Engineer: The target is the bacterial flagellar protein FlbD: MINVTRLNGEPFVLNALYIEKVQALPDTTISLANGKTYFVQESVETVIQLSTDYYRNVGLIDLHAKVVDENDETN

The starting binder is an antibody Fv: VH: EVQLVESGAEVKKPGSSVKVSCKASGYTYADLVIHWVRQAPGQGLEWMGGIYVDQGETFYAQKFQGRVTITADESTSTAYMELSSLRSEDTAVYYCARDGPENHTYLDVWGQGTTVTVSS VL: QSALTQPASVSGSLGQSVTISCTGTSSDSKYYGYFSWYQQHPGKAPNLMIYEDKRASGVSNRFSGSKSGNTASLTISGLQAEDEADYYCSSRLGNLRYVFGGGTKLTVL

The predicted pose of the binder on its target:
């Protein structure tokens, strides 16, 4: 679930697993696979980040802890 | 085939209110966004506001804020626009129109219009 | 505060082409990206003709739409008598809003 905000400022939670597409039209428009559409205040970039973080937390995408080459010494 | 059918013409006195209905027939979306657009005699089109019918979320043009109330009944696929404190300059044809389902960036189906006449 | 500017009238002869312009004039012009065009005959409701660069269902291929910057254009080729009508452009804005141009009366000579 991700936390998003209706155009009128009311917060709600959305099941990111159902997202089919996200577009700026110019409102950020979230289309779900069930045919529902939501218009939110968050940018497309923010919705992408929230959804990606959710997918990682539930194990749908693998954030490989790749050892990114010799130039990344900060750990 | 989707059609929007509006209620009949109204004659009103200044200071009263009018409520126009807009019923969707032939096809019903749970995801229906209905807008209200008016046209005064000899004038252009003026957007007033709208409603996302499923969620009851409303949005209004600033000019009409405080005088217009848009509501909907999802079970009957009907939207309503109520304009209060009527003045002679509110004499116009009032259209309802829906957002096109592809991207909600255009008004693809229009009602036939409801003529509201405000006179003494 | 967004506004759309259209010429008050245009004219063309039967069989010729005309183009109607629609220009956003507000400093917040990035919201003028989603144009649509409506035809209105006297005493009738508006009808959608063009949204973005697409024709609405049942609209003749004589009608086409384009956009450059904050200016949308409606082009009608092969003018016919029934094309004589009022034409409105519209832009979709933030918070589910629409704005309309002032309309253009097309006269077919």
């Amino acid at each position: 679930m991700i936390n998003v905000t209706r155009l009128n400022g009311e917060p709600f939670v959305l099941n990111a697993l159902y997202i089919e597409k996200v577009q700026a039209l110019p409102d950020t428009t979230i289309s779900l696979a069930n045919g529902k559409t939501y218009f939110v205040q968050e940018s497309v970039e923010t919705v992408i980040q929230l959804s990606t973080d959710y997918y990682r937390n539930v194990g749908l995408i693998d954030l490989h802890a790749k050892v990114v080459d010799e130039n990344d010494e900060t750990n | 085939e989707v059609q929007l059918v509006e209620s009949g013409a109204e004659v009103k006195k200044p200071g009263s209110s009018v409520k126009v209905s807009c019923k969707a027939s032939g096809y019903t979306y749970a995801d229906l966004v209905i807008h209200w657009v008016r046209q005064a005699p000899g004038q252009g089109l003026e957007w007033m506001g709208g409603i996302y019918v499923d969620q009851g979320e409303t949005f209004y043009a600033q000019k009409f804020q405080g005088r217009v109330t848009i509501t909907a009944d999802e079970s009957t696929s009907t939207a309503y626009m109520e304009l209060s404190s009527l003045r002679s300059e509110d004499t116009a044809v009032y259209y309802c129109a829906r957002d096109g389902p592809e991207n909600h960036t255009y008004l693809d189906v229009w009602g036939q219009g409801t003529t509201v006449t405000v006179s003494s | 505060q967004s506004a759309l500017t259209q010429p008050a009238s245009v004219s063309g002869s039967l069989g010729q082409s005309v183009t109607i312009s629609c220009t956003g004039t507000s400093s917040d012009s990035k919201y003028y990206g989603y144009f649509s065009w409506y035809q209105q005959h006297p005493g009738k409701a508006p009808n959608l003709m063009i949204y973005e660069d697409k024709r609405a269902s049942g609209v003749s291929n004589r009608f086409s739409g384009s956009k450059s910057g904050n200016t949308a254009s409606l082009t009608i080729s092969g003018l016919q008598a029934e094309d004589e009508a009022d034409y409105y452009c519209s832009s979709r804005l933030g918070n589910l809003r629409y704005v309309f141009g002032g309309g253009t009366k097309l006269t077919v000579l």

How does it sit?

Analyst: All structures and binding effects here are computed, not observed. Numbering runs sequentially along each chain. Heavy D31, Y52, D54 and H104 meet the target strand from K36 to F39, while heavy Q55 and E57 reach target R6 to N8. Heavy N103 and T105 and light Y34, R92, N95 and L96 surround the target's L25 to D27 loop.

Engineer: Does heavy E57Q with light R92Y leave the target bound more firmly?

Analyst: No, about as firmly, by prediction. Heavy Q57 loses glutamate's hydrogen bonds to the target's L7 and N8 backbone. Light Y92 trades a salt bridge with target D27 for a hydrogen bond and rests against P26. The pose shifts, and the start remains the running best.

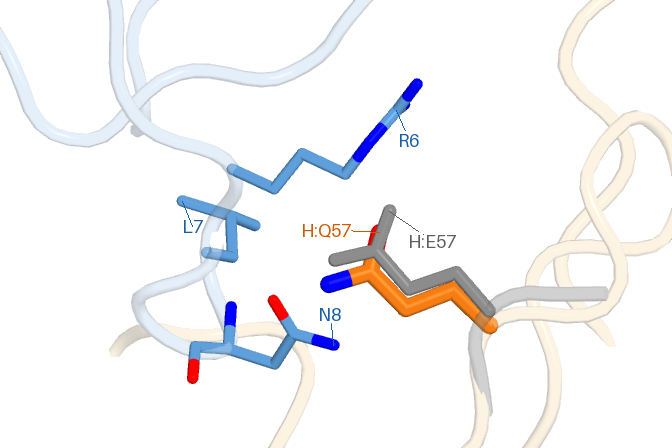
Heavy E57Q near target R6, L7 and N8, with the old side chain gray, the new one orange and target residues blue. The close-ups each come from a single predicted structure, whose polar contacts are dashed; the text follows the consensus of the predictions, so the two can differ.

Engineer: Would you expect heavy D31T to loosen the hold?

Analyst: No, it is predicted to tighten it. This CDR-H1 residue still lies against target T37 but now hydrogen-bonds to its backbone, and heavy V33 gains contact with target F39. A small, neutral hydroxyl side chain may suit this strand better than a charge. This mutant becomes the running best.

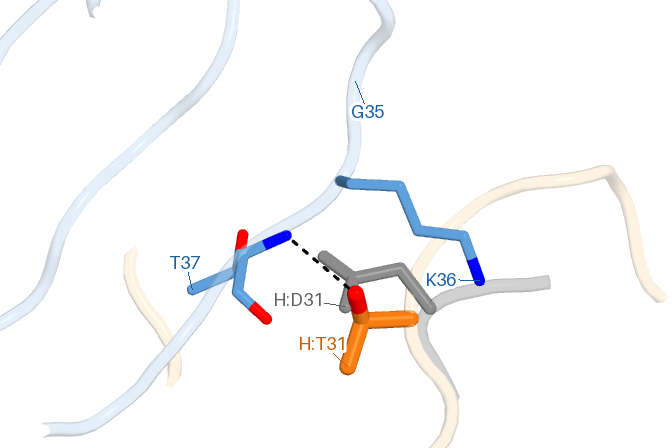
Heavy D31T beside target G35, K36 and T37.

Engineer: Does heavy E57N with heavy F59V reduce the hold?

Analyst: Yes, the predicted hold drops sharply. In the running best, these CDR-H2 residues meet the target's L7 and N8 loop. Shorter side chains may reach it poorly, but no reliable pose emerges to show that.

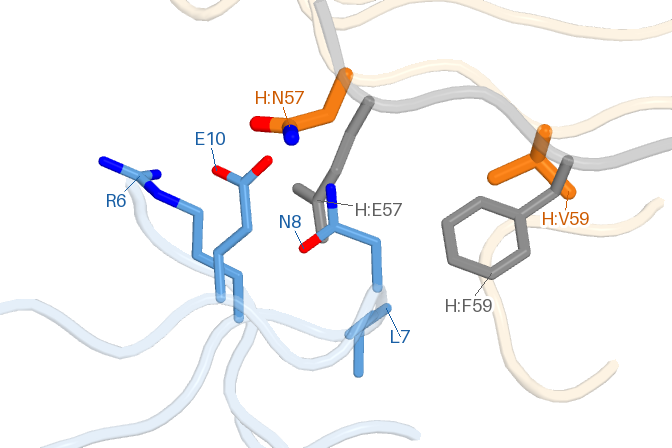
Heavy E57N and F59V with target R6, L7, N8 and E10.

Engineer: Would the binder bind better or worse after heavy Y29W?

Analyst: Neither, it is expected to be similar. Neither ring at this CDR-H1 position touches the target consistently, so the extra bulk seems to add little.

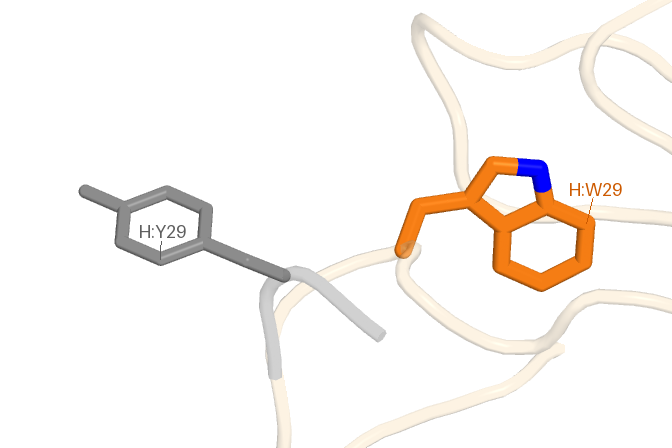
Heavy Y29W, with the old binder overlaid on the new pose and no target residue close enough to draw.

Engineer: Is heavy E57A with heavy F59Y bad news for binding?

Analyst: Yes, predicted binding suffers. Heavy Y59 leans on target L7 as phenylalanine does, but heavy A57 loses both hydrogen bonds to the target backbone and only grazes N8. That makes alanine the likelier cause, though the pair cannot establish it.

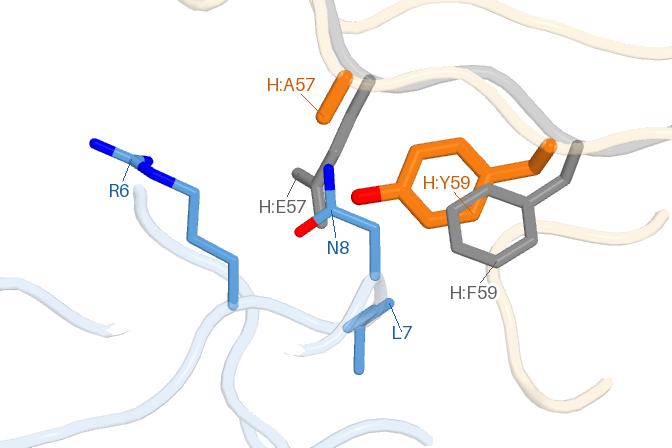
Heavy F59Y and E57A near target R6, L7 and N8.

Engineer: Does light G94A give a firmer grip than the running best has?

Analyst: No, the modelled grip is about the same. Glycine and alanine both just brush target P26 and D27 from CDR-L3. Heavy V33 loses contact with target F39, at no evident cost.

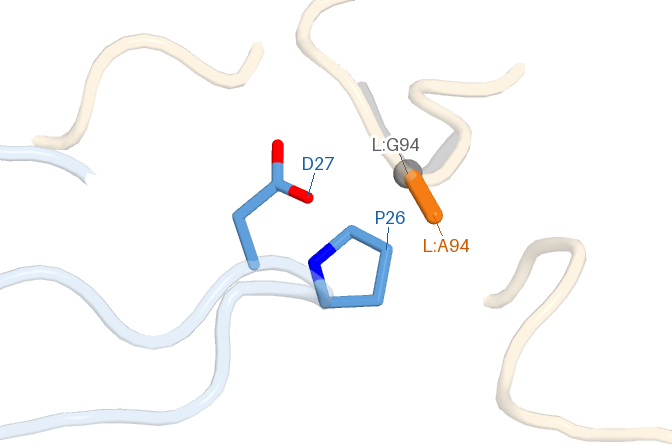
Light G94A beside target P26 and D27.

Engineer: Would heavy E57N with light G94I loosen the hold?

Analyst: No, the computed hold is essentially unchanged. Heavy N57 hydrogen-bonds to target N8 in place of the two backbone bonds. Light I94 settles against target P26 and D27, while light Y34 loses its contacts with target A24 and P26. Gains and losses may cancel, and neither mutation is kept.

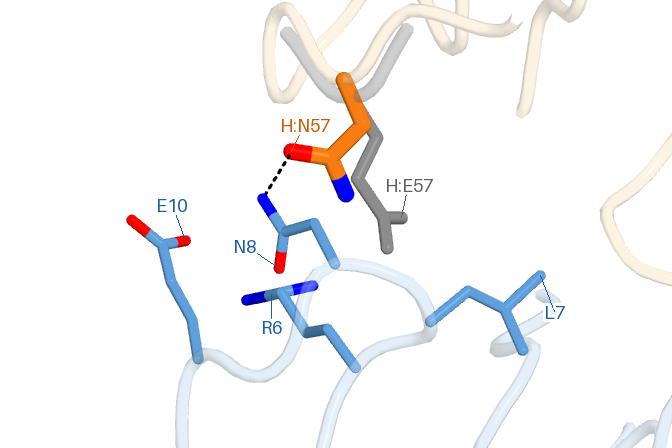
Heavy E57N with target R6, L7, N8 and E10.

Engineer: Does heavy E57T with light N95I weaken the grip?

Analyst: Yes, greatly, in the prediction. In the running best, heavy E57 bonds to the target's L7 and N8 backbone, and light N95 bonds through its own backbone to target D27. The mutant cannot be placed with confidence, so contacts cannot apportion the loss.

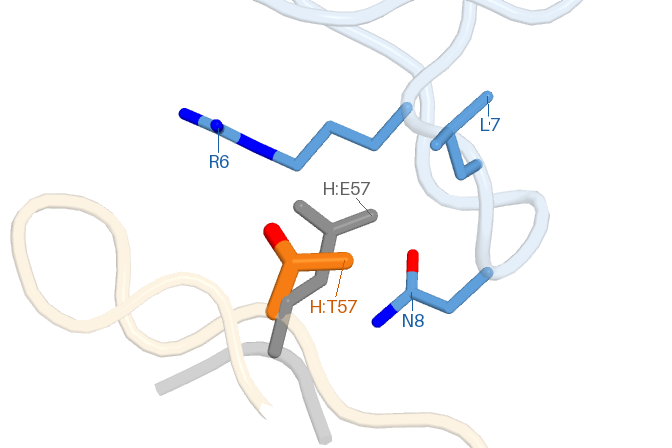
Heavy E57T near target R6, L7 and N8.

Engineer: Is binding better or worse with heavy E57A alone?

Analyst: Worse, according to the prediction. Alanine still touches target N8 but has no polar group for the L7 and N8 backbone. Those lost hydrogen bonds probably outweigh a new contact between heavy Y52 and target Y38.

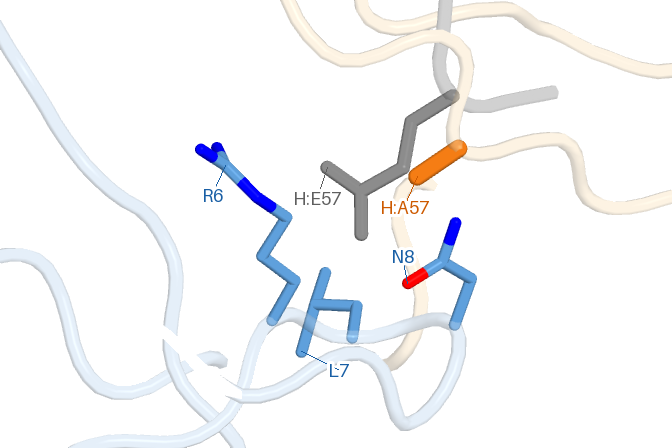
Heavy E57A near target R6, L7 and N8.

Engineer: Is light N95R bad news?

Analyst: Yes, modelled binding falls. Arginine keeps the backbone bond to target D27 and adds a hydrogen bond to the target's L7 backbone, but light Y34 loses its hold on target A24 and P26. The long side chain may gain one contact by unsettling others.

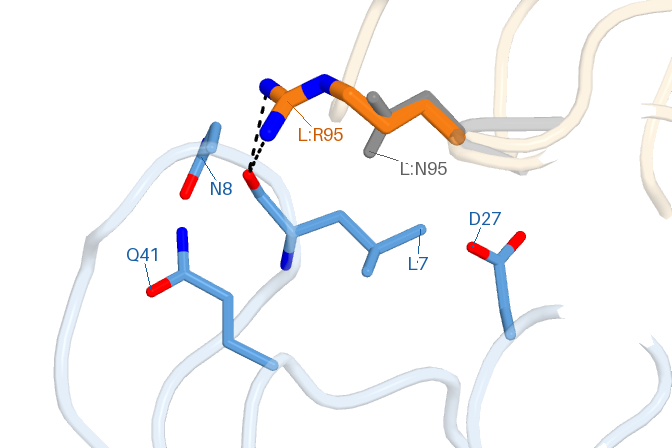
Light N95R with target L7, N8, D27 and Q41.

Engineer: Do heavy Y52K and D99E together hold the target more firmly?

Analyst: Yes, more firmly, as computed. Heavy K52 keeps tyrosine's hydrogen bond to the target's T37 backbone and its contact with F39, which heavy E99 now skims from CDR-H3. However, lysine sits near the like charge of target R6, heavy D54 loses its salt bridge to target K36, and heavy E57 loses its bond to target N8. The contacts don't explain the gain, but both mutations enter the running best.

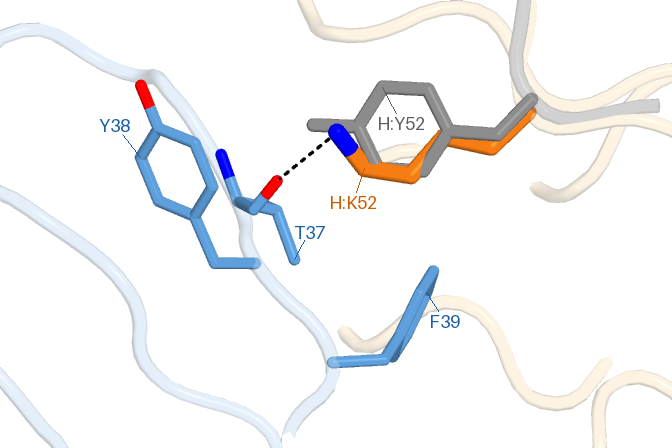
Heavy Y52K beside target T37, Y38 and F39.

Engineer: Would you expect heavy E57N with light L93V to loosen the grip?

Analyst: Yes, it is predicted to loosen severely. Heavy E57 in the running best lies against target R6 and bonds to the L7 backbone, while light L93 hardly meets target P26 and D27. The mutant's pose is too uncertain to show what replaces those contacts.

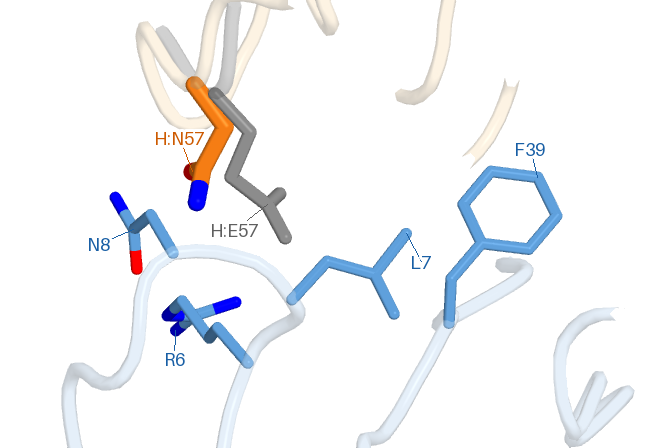
Heavy E57N, overlaid on the earlier design's pose, with target R6, L7, N8 and F39.

Engineer: Does heavy H104L with light N95H reduce the hold?

Analyst: Yes, the expected hold is far weaker. Heavy H104 lies against target T37 and F39 and hydrogen-bonds to T37, which leucine's side chain cannot do. That may matter, but light N95 beside target D27 also changes, and there is no dependable pose.

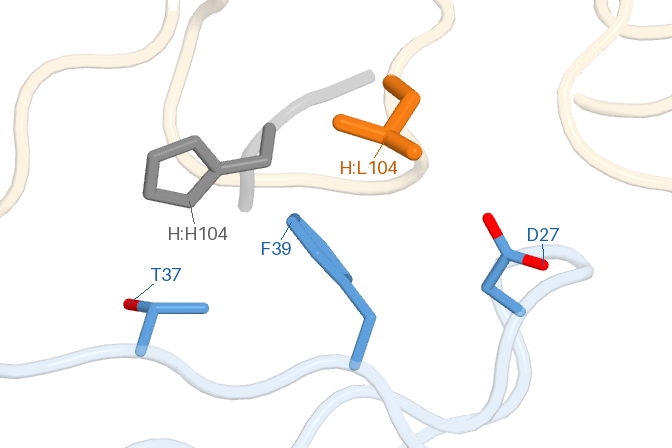
Heavy H104L, overlaid on the earlier design's pose, with target D27, T37 and F39.

Engineer: Better or worse after heavy Y29Q and T105L?

Analyst: Much worse, by prediction. Heavy Y29 has no lasting target contact in the running best, whereas heavy T105 rests on target L25. Leucine might crowd that spot, though without a trustworthy pose neither mutation can be singled out.

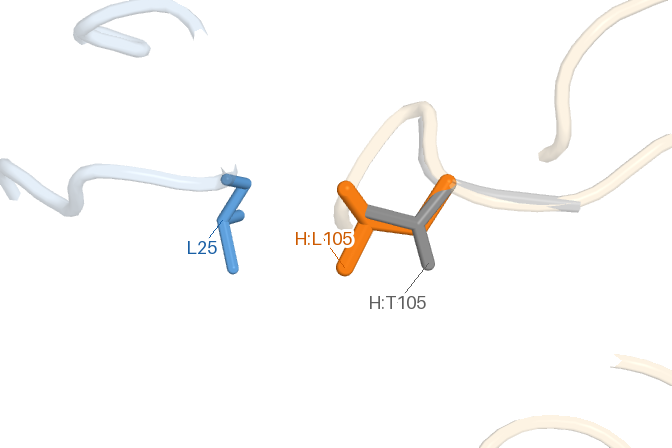
Heavy T105L, overlaid on the earlier design's pose, with target L25.

Engineer: Is heavy K52I with light Y31V bad news for binding?

Analyst: No, good news: predicted binding rises. Heavy I52 stays against target F39 and removes the positive charge near target R6. It gives up the bond to the target's T37 backbone, but heavy Q55 makes one. Heavy D54 regains its salt bridge with target K36, and heavy T31 bonds backbone to backbone with target G35. Light position 31 only grazes target P26 either way, so isoleucine is the likelier contributor, though it is not isolated. Both join the running best.

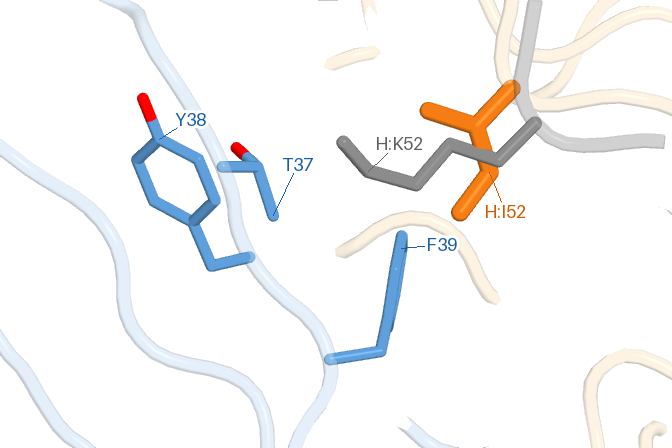
Heavy K52I beside target T37, Y38 and F39.

Engineer: Does heavy T31L leave the target bound more firmly?

Analyst: No, far less firmly, as modelled. Leucine touches target T37 and F39 but loses the hydrogen bonds to the G35 and T37 backbone. Heavy Q55 also lets go of target T37 and Y38, and heavy E102 of target K21. Hydrophobic bulk apparently cannot replace threonine's close polar fit.

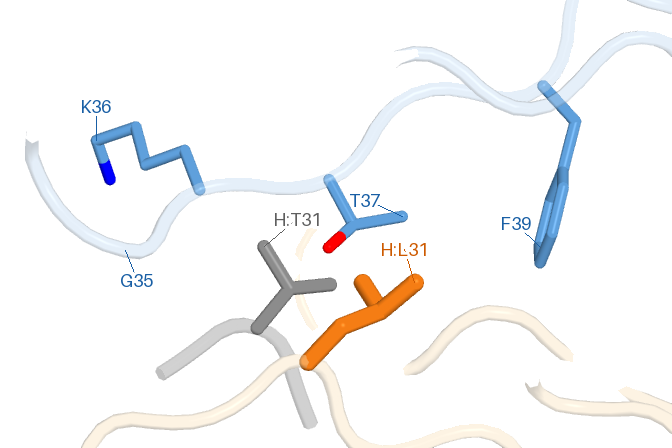
Heavy T31L with target G35, K36, T37 and F39.

Engineer: Would heavy T31L with heavy E99F loosen the hold?

Analyst: Yes, the predicted hold loosens greatly. Heavy L31 again lacks the backbone hydrogen bonds, and heavy F99 finds no stable target contact. Light R92 gains contacts with target L25 and F39, but heavy V33, F59 and E102 lose theirs.

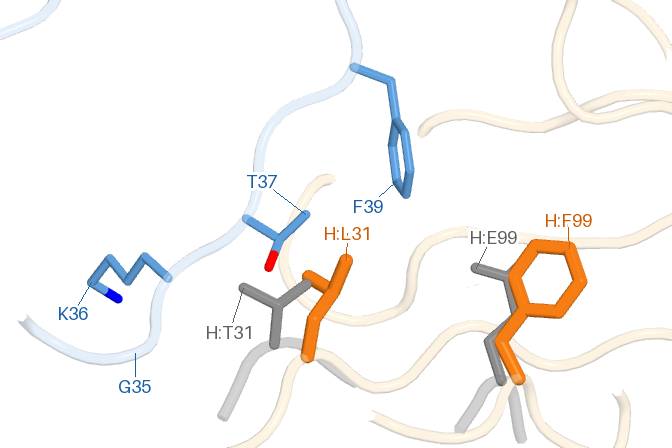
Heavy T31L and E99F with target G35, K36, T37 and F39.

Engineer: Which design ranks highest overall?

Analyst: The one carrying heavy D31T, Y52I and D99E with light Y31V, which has a confidently modelled interface and is predicted to bind far better than the start: VH: EVQLVESGAEVKKPGSSVKVSCKASGYTYATLVIHWVRQAPGQGLEWMGGIIVDQGETFYAQKFQGRVTITADESTSTAYMELSSLRSEDTAVYYCAREGPENHTYLDVWGQGTTVTVSS VL: QSALTQPASVSGSLGQSVTISCTGTSSDSKVYGYFSWYQQHPGKAPNLMIYEDKRASGVSNRFSGSKSGNTASLTISGLQAEDEADYYCSSRLGNLRYVFGGGTKLTVL

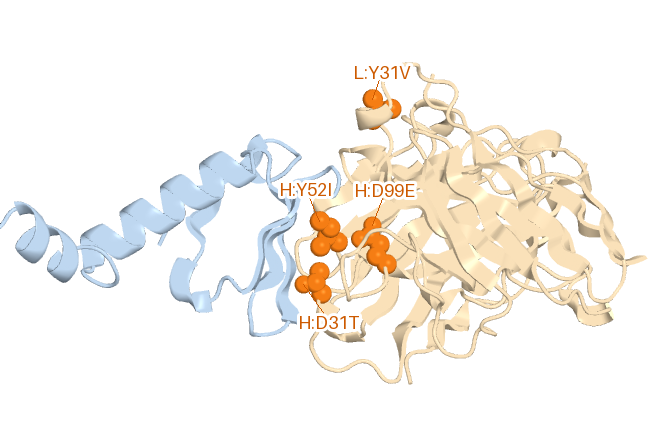
The whole final complex, with the target pale blue, the binder pale orange and side chains that differ from the start as orange spheres.

Engineer: What does this target want from a binder?

Analyst: The predictions favor hydrogen bonds along the target's G35 to T37 strand, supplied by a small polar threonine at heavy 31 and by heavy Q55 and H104. They favor nonpolar cover for target F39 and L7, from heavy V33, I52 and F59 and light L96. Opposite charges pair heavy D54 with target K36 and light R92 with target D27, while heavy E57 bonds to the target's L7 and N8 backbone and heavy T105 rests on target L25.

They disfavor leucine at heavy 31, alanine at heavy 57 and arginine at light 95, and possibly positive charge near target R6. Leucine at heavy 104 or 105 and valine at heavy 59 also look risky, though that evidence comes only from paired mutations.